Biochemist: The target is a dynein light chain from an unclassified Amoebophrya: MASKALPANIKKAMQKALVKTTDMSPEQEQEVVDCIVGVIDKQTGPEGLNIEPAAKAIKDALDKSYGAQWHCIMGKGFSYDVTAQTGSLMFVFYQGEIAVLVFKC

The starting minibinder is: MRIPAPKGARVIIRPEEGKLKIYLIEEGEEEPELIAVLIINPSALDLIKPPEPEPGYVTITEEDFERLKNGEFVEIVN

The two are predicted to dock like this:
Amino acid sequence: MASKALPANIKKAMQKALVKTTDMSPEQEQEVVDCIVGVIDKQTGPEGLNIEPAAKAIKDALDKSYGAQWHCIMGKGFSYDVTAQTGSLMFVFYQGEIAVLVFKC
Amino acid sequence: MRIPAPKGARVIIRPEEGKLKIYLIEEGEEEPELIAVLIINPSALDLIKPPEPEPGYVTITEEDFERLKNGEFVEIVN
């Protein structure tokens, strides 16, 4: 059946981000997308996004919420092949421009 | 790992404590642009496998990551 009984904050976050790959549970996926989008939105000013503090903030938030050691890669259009702890990987595009990869090892 | 880079561009990877910063300098330009940041421990770099080469990208190889783990700067020209 259709849709779409997502909580409003998660629905809004997923409208800004396209999850390309994840092995997280659906519940964790929703929480992590919300975290990533929320950090980027907060770090984006009139001059744009500074990816260095944004990547750091995402890593710190994930460590706090899910325990160490998270890693965060942020940039334009990169590709990867990485081995991560099962259930801890997400590769997401924010508004079609910025790729974010997070994983725990 | 592959990074988008136009033909003739230079990609410079600078290790810093707890991170790698990747800059792009397009052909004919002098100002580097920060295009990617990895917030990552050096030991986790071993988890990044070599990708297939692709036109329009520079590839950061396992050898490159070993140099970066040792604190060396890496430069790749596309």

Where do they meet?

Structural biologist: The binder's fourth strand pairs with the target's strand around Cys72 to Met74, beside a target helix bearing Ile51, Glu52, Ala55, Lys56 and Lys59. Other binder segments reach the target's Phe78 to Thr83 and Cys105. All structures here are computed, and each mutation's effect is inferred from prediction rather than measured.

Biochemist: I'll name mutations by binder position and compare each candidate with the incumbent, the best design so far. Does Ala36→Ile make a better binder?

Structural biologist: No, it's predicted to be no different. In the fourth strand, alanine only grazes the target's Ile51, Met74 and Gly75. Isoleucine rests against Gly75 and Phe78, but the added contact brings no evident benefit, and the starting design stays.

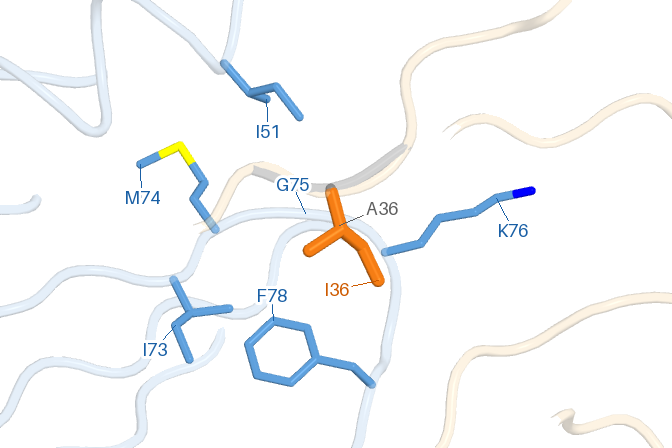
Ala36→Ile near the target's Gly75 and Phe78, with the old side chain gray, the new one orange and target residues blue. The close-ups each come from a single predicted structure, whose polar contacts are dashed; a bond that most other predictions lack is treated as absent in the text.

Biochemist: With Lys19→Met, Ile39→Asp and Ile40→Gln, is binding stronger or weaker?

Structural biologist: Much weaker, by prediction. Position 19 loses its salt bridge to the target's Glu52, and position 40 leaves the target's His71. Ile39 lies against the target's Ala55, Lys56 and Lys59 and pairs with Cys72's backbone; aspartate abandons all that for His71. Losing nonpolar packing probably hurts, though the mutations share the blame.

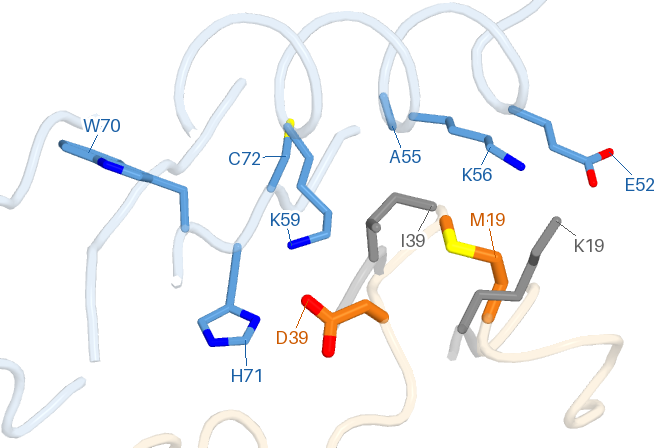
Ile39→Asp and Lys19→Met, with the target's Glu52, Ala55, Lys56, Lys59, His71 and Cys72.

Biochemist: Are Arg2→Tyr, Lys19→Asn and Leu47→Ser together harmful or helpful?

Structural biologist: Harmful, the predictions suggest. Tyr2 keeps the backbone hydrogen bond to the target's Ser79, but Asn19 loses the Glu52 salt bridge. Ser47, in the binder's first helix, still reaches the target's Thr83 and Cys105, though with less nonpolar surface than leucine, which may matter.

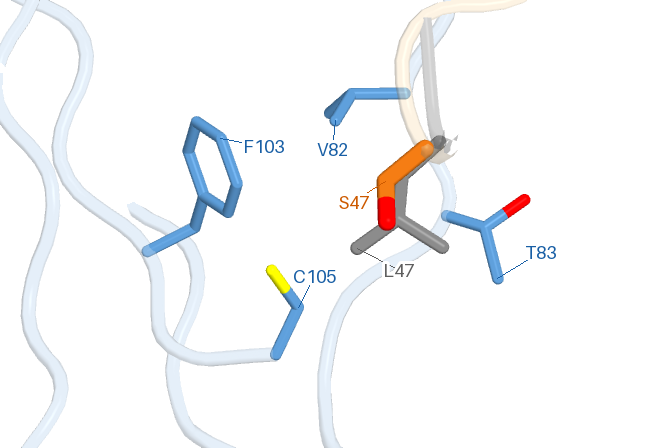
Leu47→Ser beside the target's Val82, Thr83, Phe103 and Cys105.

Biochemist: Is binding preserved, improved or reduced after Arg2→His, Lys19→Asn and Asn41→Ser?

Structural biologist: Preserved, as modelled, so the incumbent stands. His2 retains the backbone bond to the target's Ser79. In a loop, Ser41 trades a hydrogen bond to the target's Gln69 for a backbone bond to His71. Lys19's salt bridge goes again, so it seems dispensable here, although a new one between the binder's Glu17 and the target's Lys56 may compensate.

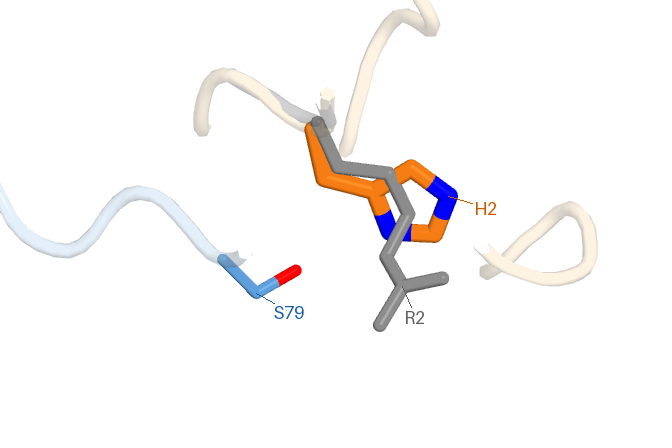
Arg2→His next to the target's Ser79.

Biochemist: Would Ile39→Met, Asn41→Asp and Leu47→Phe tighten or loosen the grip?

Structural biologist: Tighten it, the predictions say, and this becomes the incumbent. Flexible Met39 keeps isoleucine's contacts and adds packing against the target's Cys72. Phe47 spreads over the target's Thr83 as well as Cys105, while Asp41 gives up the bond to Gln69. Fuller nonpolar packing is a plausible cause, but this candidate can't apportion credit.

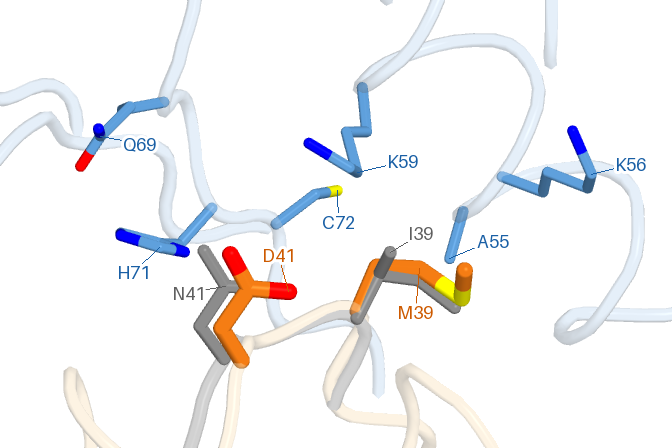
Ile39→Met and Asn41→Asp, with the target's Ala55, Lys56, Lys59, Gln69, His71 and Cys72.

Biochemist: Do Arg2→Tyr, Lys19→His and Val37→Leu improve on that?

Structural biologist: No, they make a far worse predicted binder. Tyr2 keeps arginine's contacts, and His19 reduces the salt bridge with the target's Glu52 to a hydrogen bond. Leu37 still touches the target's Ile51 and Glu52 but loses Ala55. Compact valine may fit better between strand and helix, though its role isn't isolated.

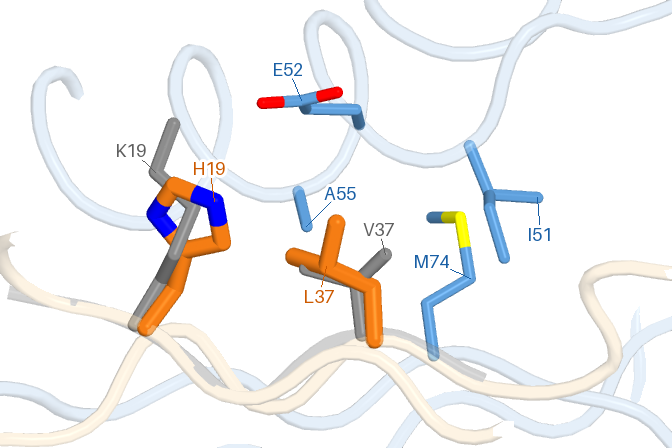
Val37→Leu and Lys19→His, with the target's Ile51, Glu52, Ala55 and Met74.

Biochemist: Stronger or weaker with Pro4→Arg, Phe47→Leu and Lys49→Glu?

Structural biologist: Weaker, in the prediction. Arg4 gains a backbone bond to the target's Gly77, but Leu47 loses both packing and backbone bonding with the target's Thr83. Glu49 keeps the backbone bond to the target's Asp81, yet puts a negative charge beside that acid, which could also cost something.

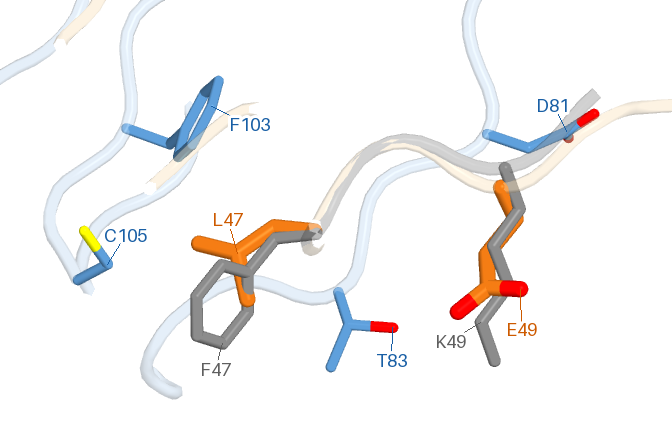
Phe47→Leu and Lys49→Glu, with the target's Asp81, Thr83, Phe103 and Cys105.

Biochemist: Is Phe47→Leu alone harmful or helpful?

Structural biologist: Harmful, going by the prediction. Leucine keeps the backbone bond to the target's Thr83 but packs against Phe103 and Cys105 instead of Thr83 and Cys105. The binder's Ala44 also slips off the target's His71. This isolates a preference for phenylalanine, perhaps because its broad ring seats the helix better.

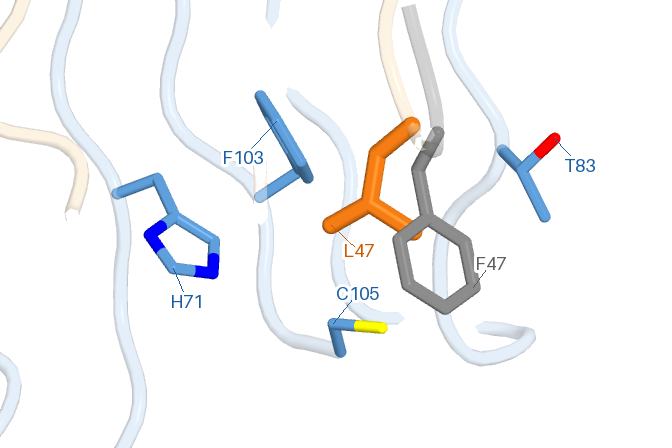
Phe47→Leu among the target's His71, Thr83, Phe103 and Cys105.

Biochemist: Does Ala36→Phe preserve, improve or reduce binding?

Structural biologist: It sharply reduces predicted binding. The ring touches the target's Met74, Gly75, Lys76 and Phe78, but Lys76 loses its salt bridge with the binder's Glu33 and its backbone bond with the binder's Ile35. I infer that a spot able to hold isoleucine can't take a ring without disturbing the strand pairing.

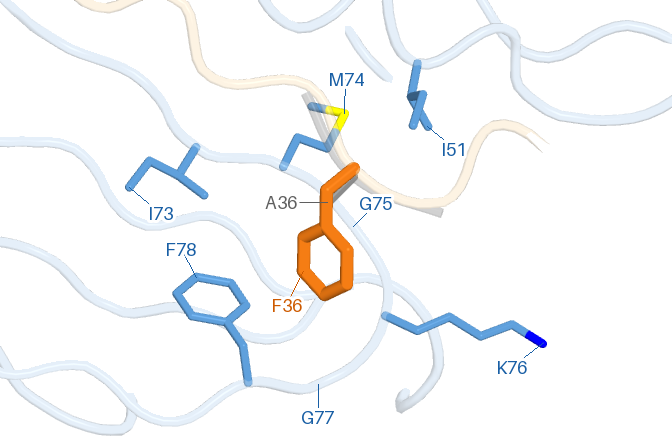
Ala36→Phe beside the target's Met74, Gly75, Lys76 and Phe78.

Biochemist: Would Glu16→Gln, Ala36→Arg and Lys49→Arg tighten or loosen the grip?

Structural biologist: Loosen it greatly, as computed. Gln16 removes a negative charge near the target's Glu52, and Arg49 keeps lysine's contacts. Arg36 reaches the target's Ile73, Gly75, Phe78 and Lys76 backbone, while the binder's Met1 and Arg2 lose hold of Phe78 and Ser79. Crowding at 36 may dislodge that first strand, though the other mutations could contribute.

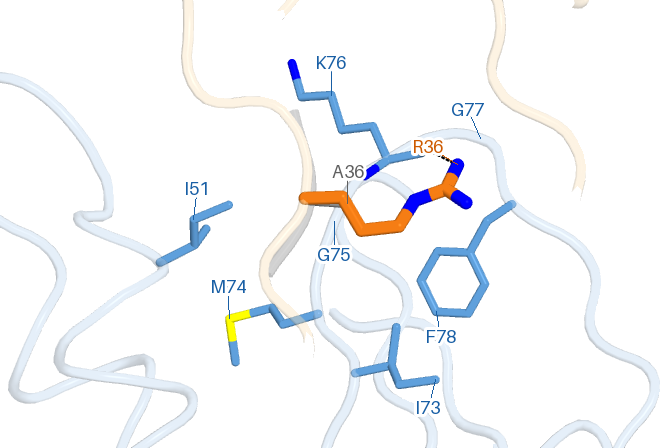
Ala36→Arg with the target's Ile73, Gly75, Lys76 and Phe78.

Biochemist: Do Met39→Asp, Ile40→Asn and Phe47→Trp make a better binder?

Structural biologist: No, a far worse one by prediction, with no reliable binding arrangement from which to read new contacts. The mutations replace nonpolar side chains lying against the target's helix and His71 with polar ones, and enlarge the ring by Cys105. Any of these could be responsible.

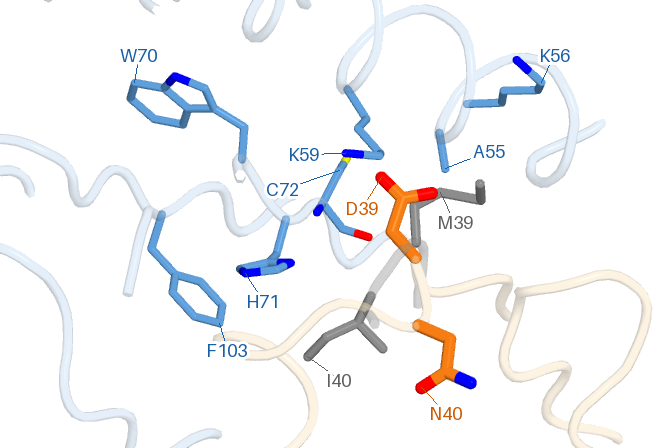
Met39→Asp and Ile40→Asn laid onto the incumbent's pose, near the target's Ala55, Lys56, Lys59, His71 and Cys72.

Biochemist: Is binding stronger or weaker with Ala36→Asp?

Structural biologist: It's predicted to be much weaker. Where alanine makes only light contact, aspartate hydrogen-bonds to the target's backbone at Lys76 and Gly77. The whole binder shifts, and its Arg2 and Pro4 lose packing against the target's Ser79 and Gly77. Accommodating a charge in this tight spot seems to cost more than the new bonds return.

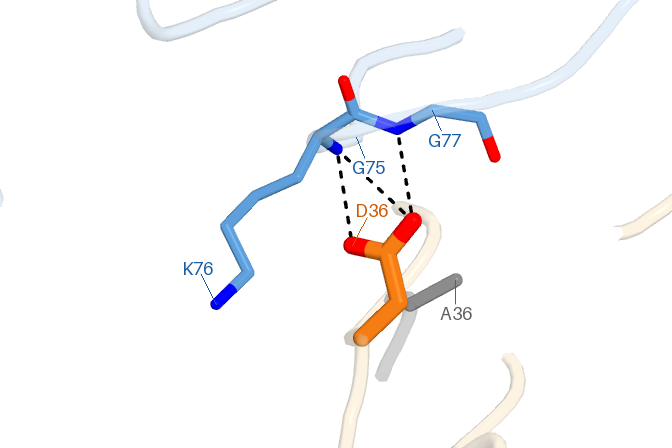
Ala36→Asp with the old binder laid onto the new pose, beside the target's Gly75, Lys76 and Gly77.

Biochemist: Is Ile3→Met harmful or helpful?

Structural biologist: Neither, according to the prediction. In the first strand, isoleucine just brushes the target's Phe78, whereas methionine settles against it. That extra contact apparently adds little, and the incumbent is unchanged.

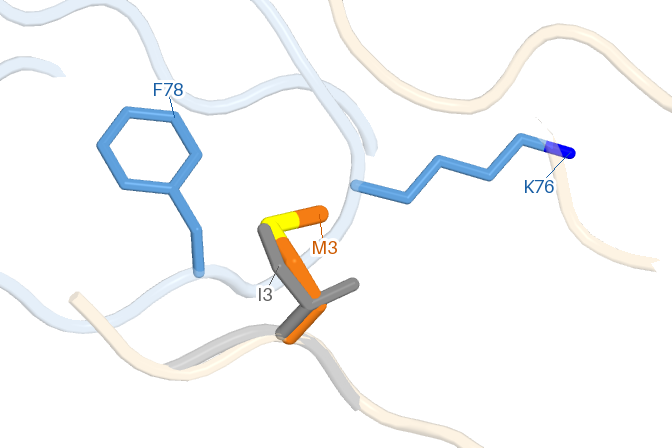
Ile3→Met near the target's Lys76 and Phe78.

Biochemist: Is binding preserved, improved or reduced after Lys49→His?

Structural biologist: Improved, as modelled, giving a new incumbent. This loop position keeps its backbone bond and packing with the target's Asp81, and histidine adds packing against Val82 and a hydrogen bond to Thr83. A compact ring with polar nitrogens seems to suit this mixed surface better than lysine's flexible chain.

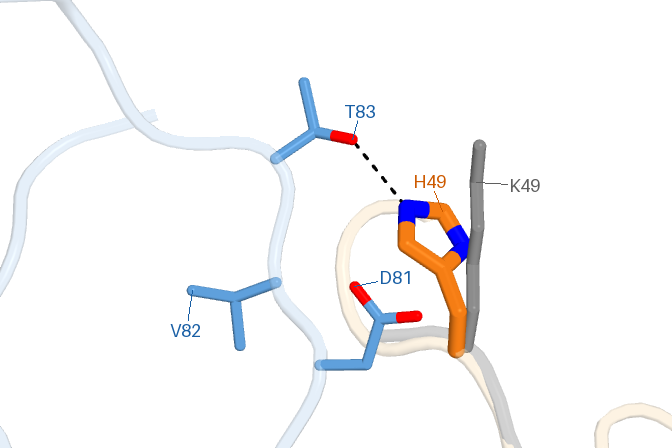
Lys49→His with the target's Asp81, Val82 and Thr83.

Biochemist: Would Lys21→Arg, Glu30→Thr and Phe47→Leu tighten or loosen the grip?

Structural biologist: Loosen it, the predictions indicate. Arg21 keeps the salt bridge to the target's Glu52, and position 30 has no lasting target contact either way. Leu47 touches the target's His71, Thr83, Phe103 and Cys105, but the binder's Ala44 again leaves His71, and its Val37 leaves Ala55. Leucine is the likeliest cause, given its effect alone.

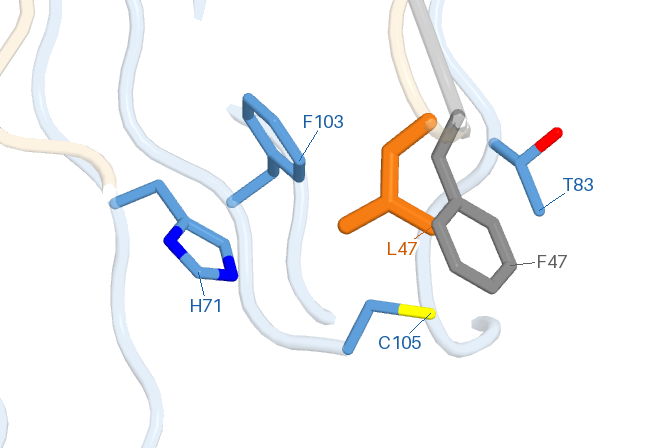
Phe47→Leu with the target's His71, Thr83, Phe103 and Cys105.

Biochemist: Does Pro51→Leu make a better binder?

Structural biologist: Yes, it's predicted to, and it becomes the incumbent. The binder's loop proline makes no consistent contact, whereas leucine lies across the target's Ser79, Tyr80 and Asp81. The binder's His49 also gains packing against the target's Thr83. Leucine probably helps by covering more of that strand.

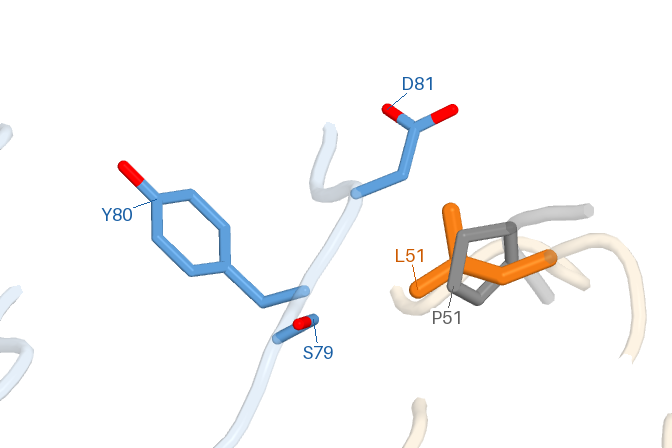
Pro51→Leu beside the target's Ser79, Tyr80 and Asp81.

Biochemist: Which design is best overall?

Structural biologist: That one, carrying Ile39→Met, Asn41→Asp, Leu47→Phe, Lys49→His and Pro51→Leu. Its predicted binding is far better than the starting design's, and its modelled interface is confident: MRIPAPKGARVIIRPEEGKLKIYLIEEGEEEPELIAVLMIDPSALDFIHPLEPEPGYVTITEEDFERLKNGEFVEIVN

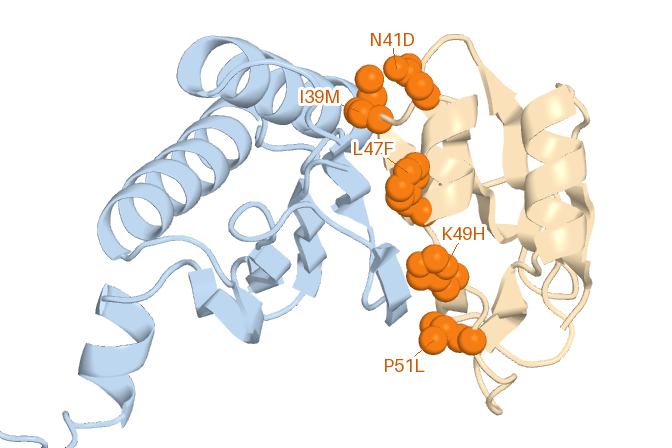
The final complex, with the target pale blue, the binder pale orange and side chains that differ from the start as orange spheres.

Biochemist: So what does this target want from a binder?

Structural biologist: The predictions favor intact backbone pairing along both sides of the site: binder positions 35, 37 and 39 with the target's Lys76, Met74 and Cys72, and positions 2, 47 and 49 with its Ser79, Thr83 and Asp81.

The clearest side-chain preferences are phenylalanine at 47, over the target's Thr83 and Cys105; histidine at 49, by Val82 and Thr83; and leucine at 51, across Ser79 to Asp81. Less certainly, the predictions favor nonpolar Val37 and Met39 against the target's helix, Ile40 on its His71, and a positive charge near its Glu52.

They favor keeping binder position 36 modest and nonpolar, as alanine or isoleucine, avoiding a ring or a charge there. Polar replacements at 39 and 40 also look risky, though they appear only in combination. Added contacts seem to pay only when the existing strand pairing survives.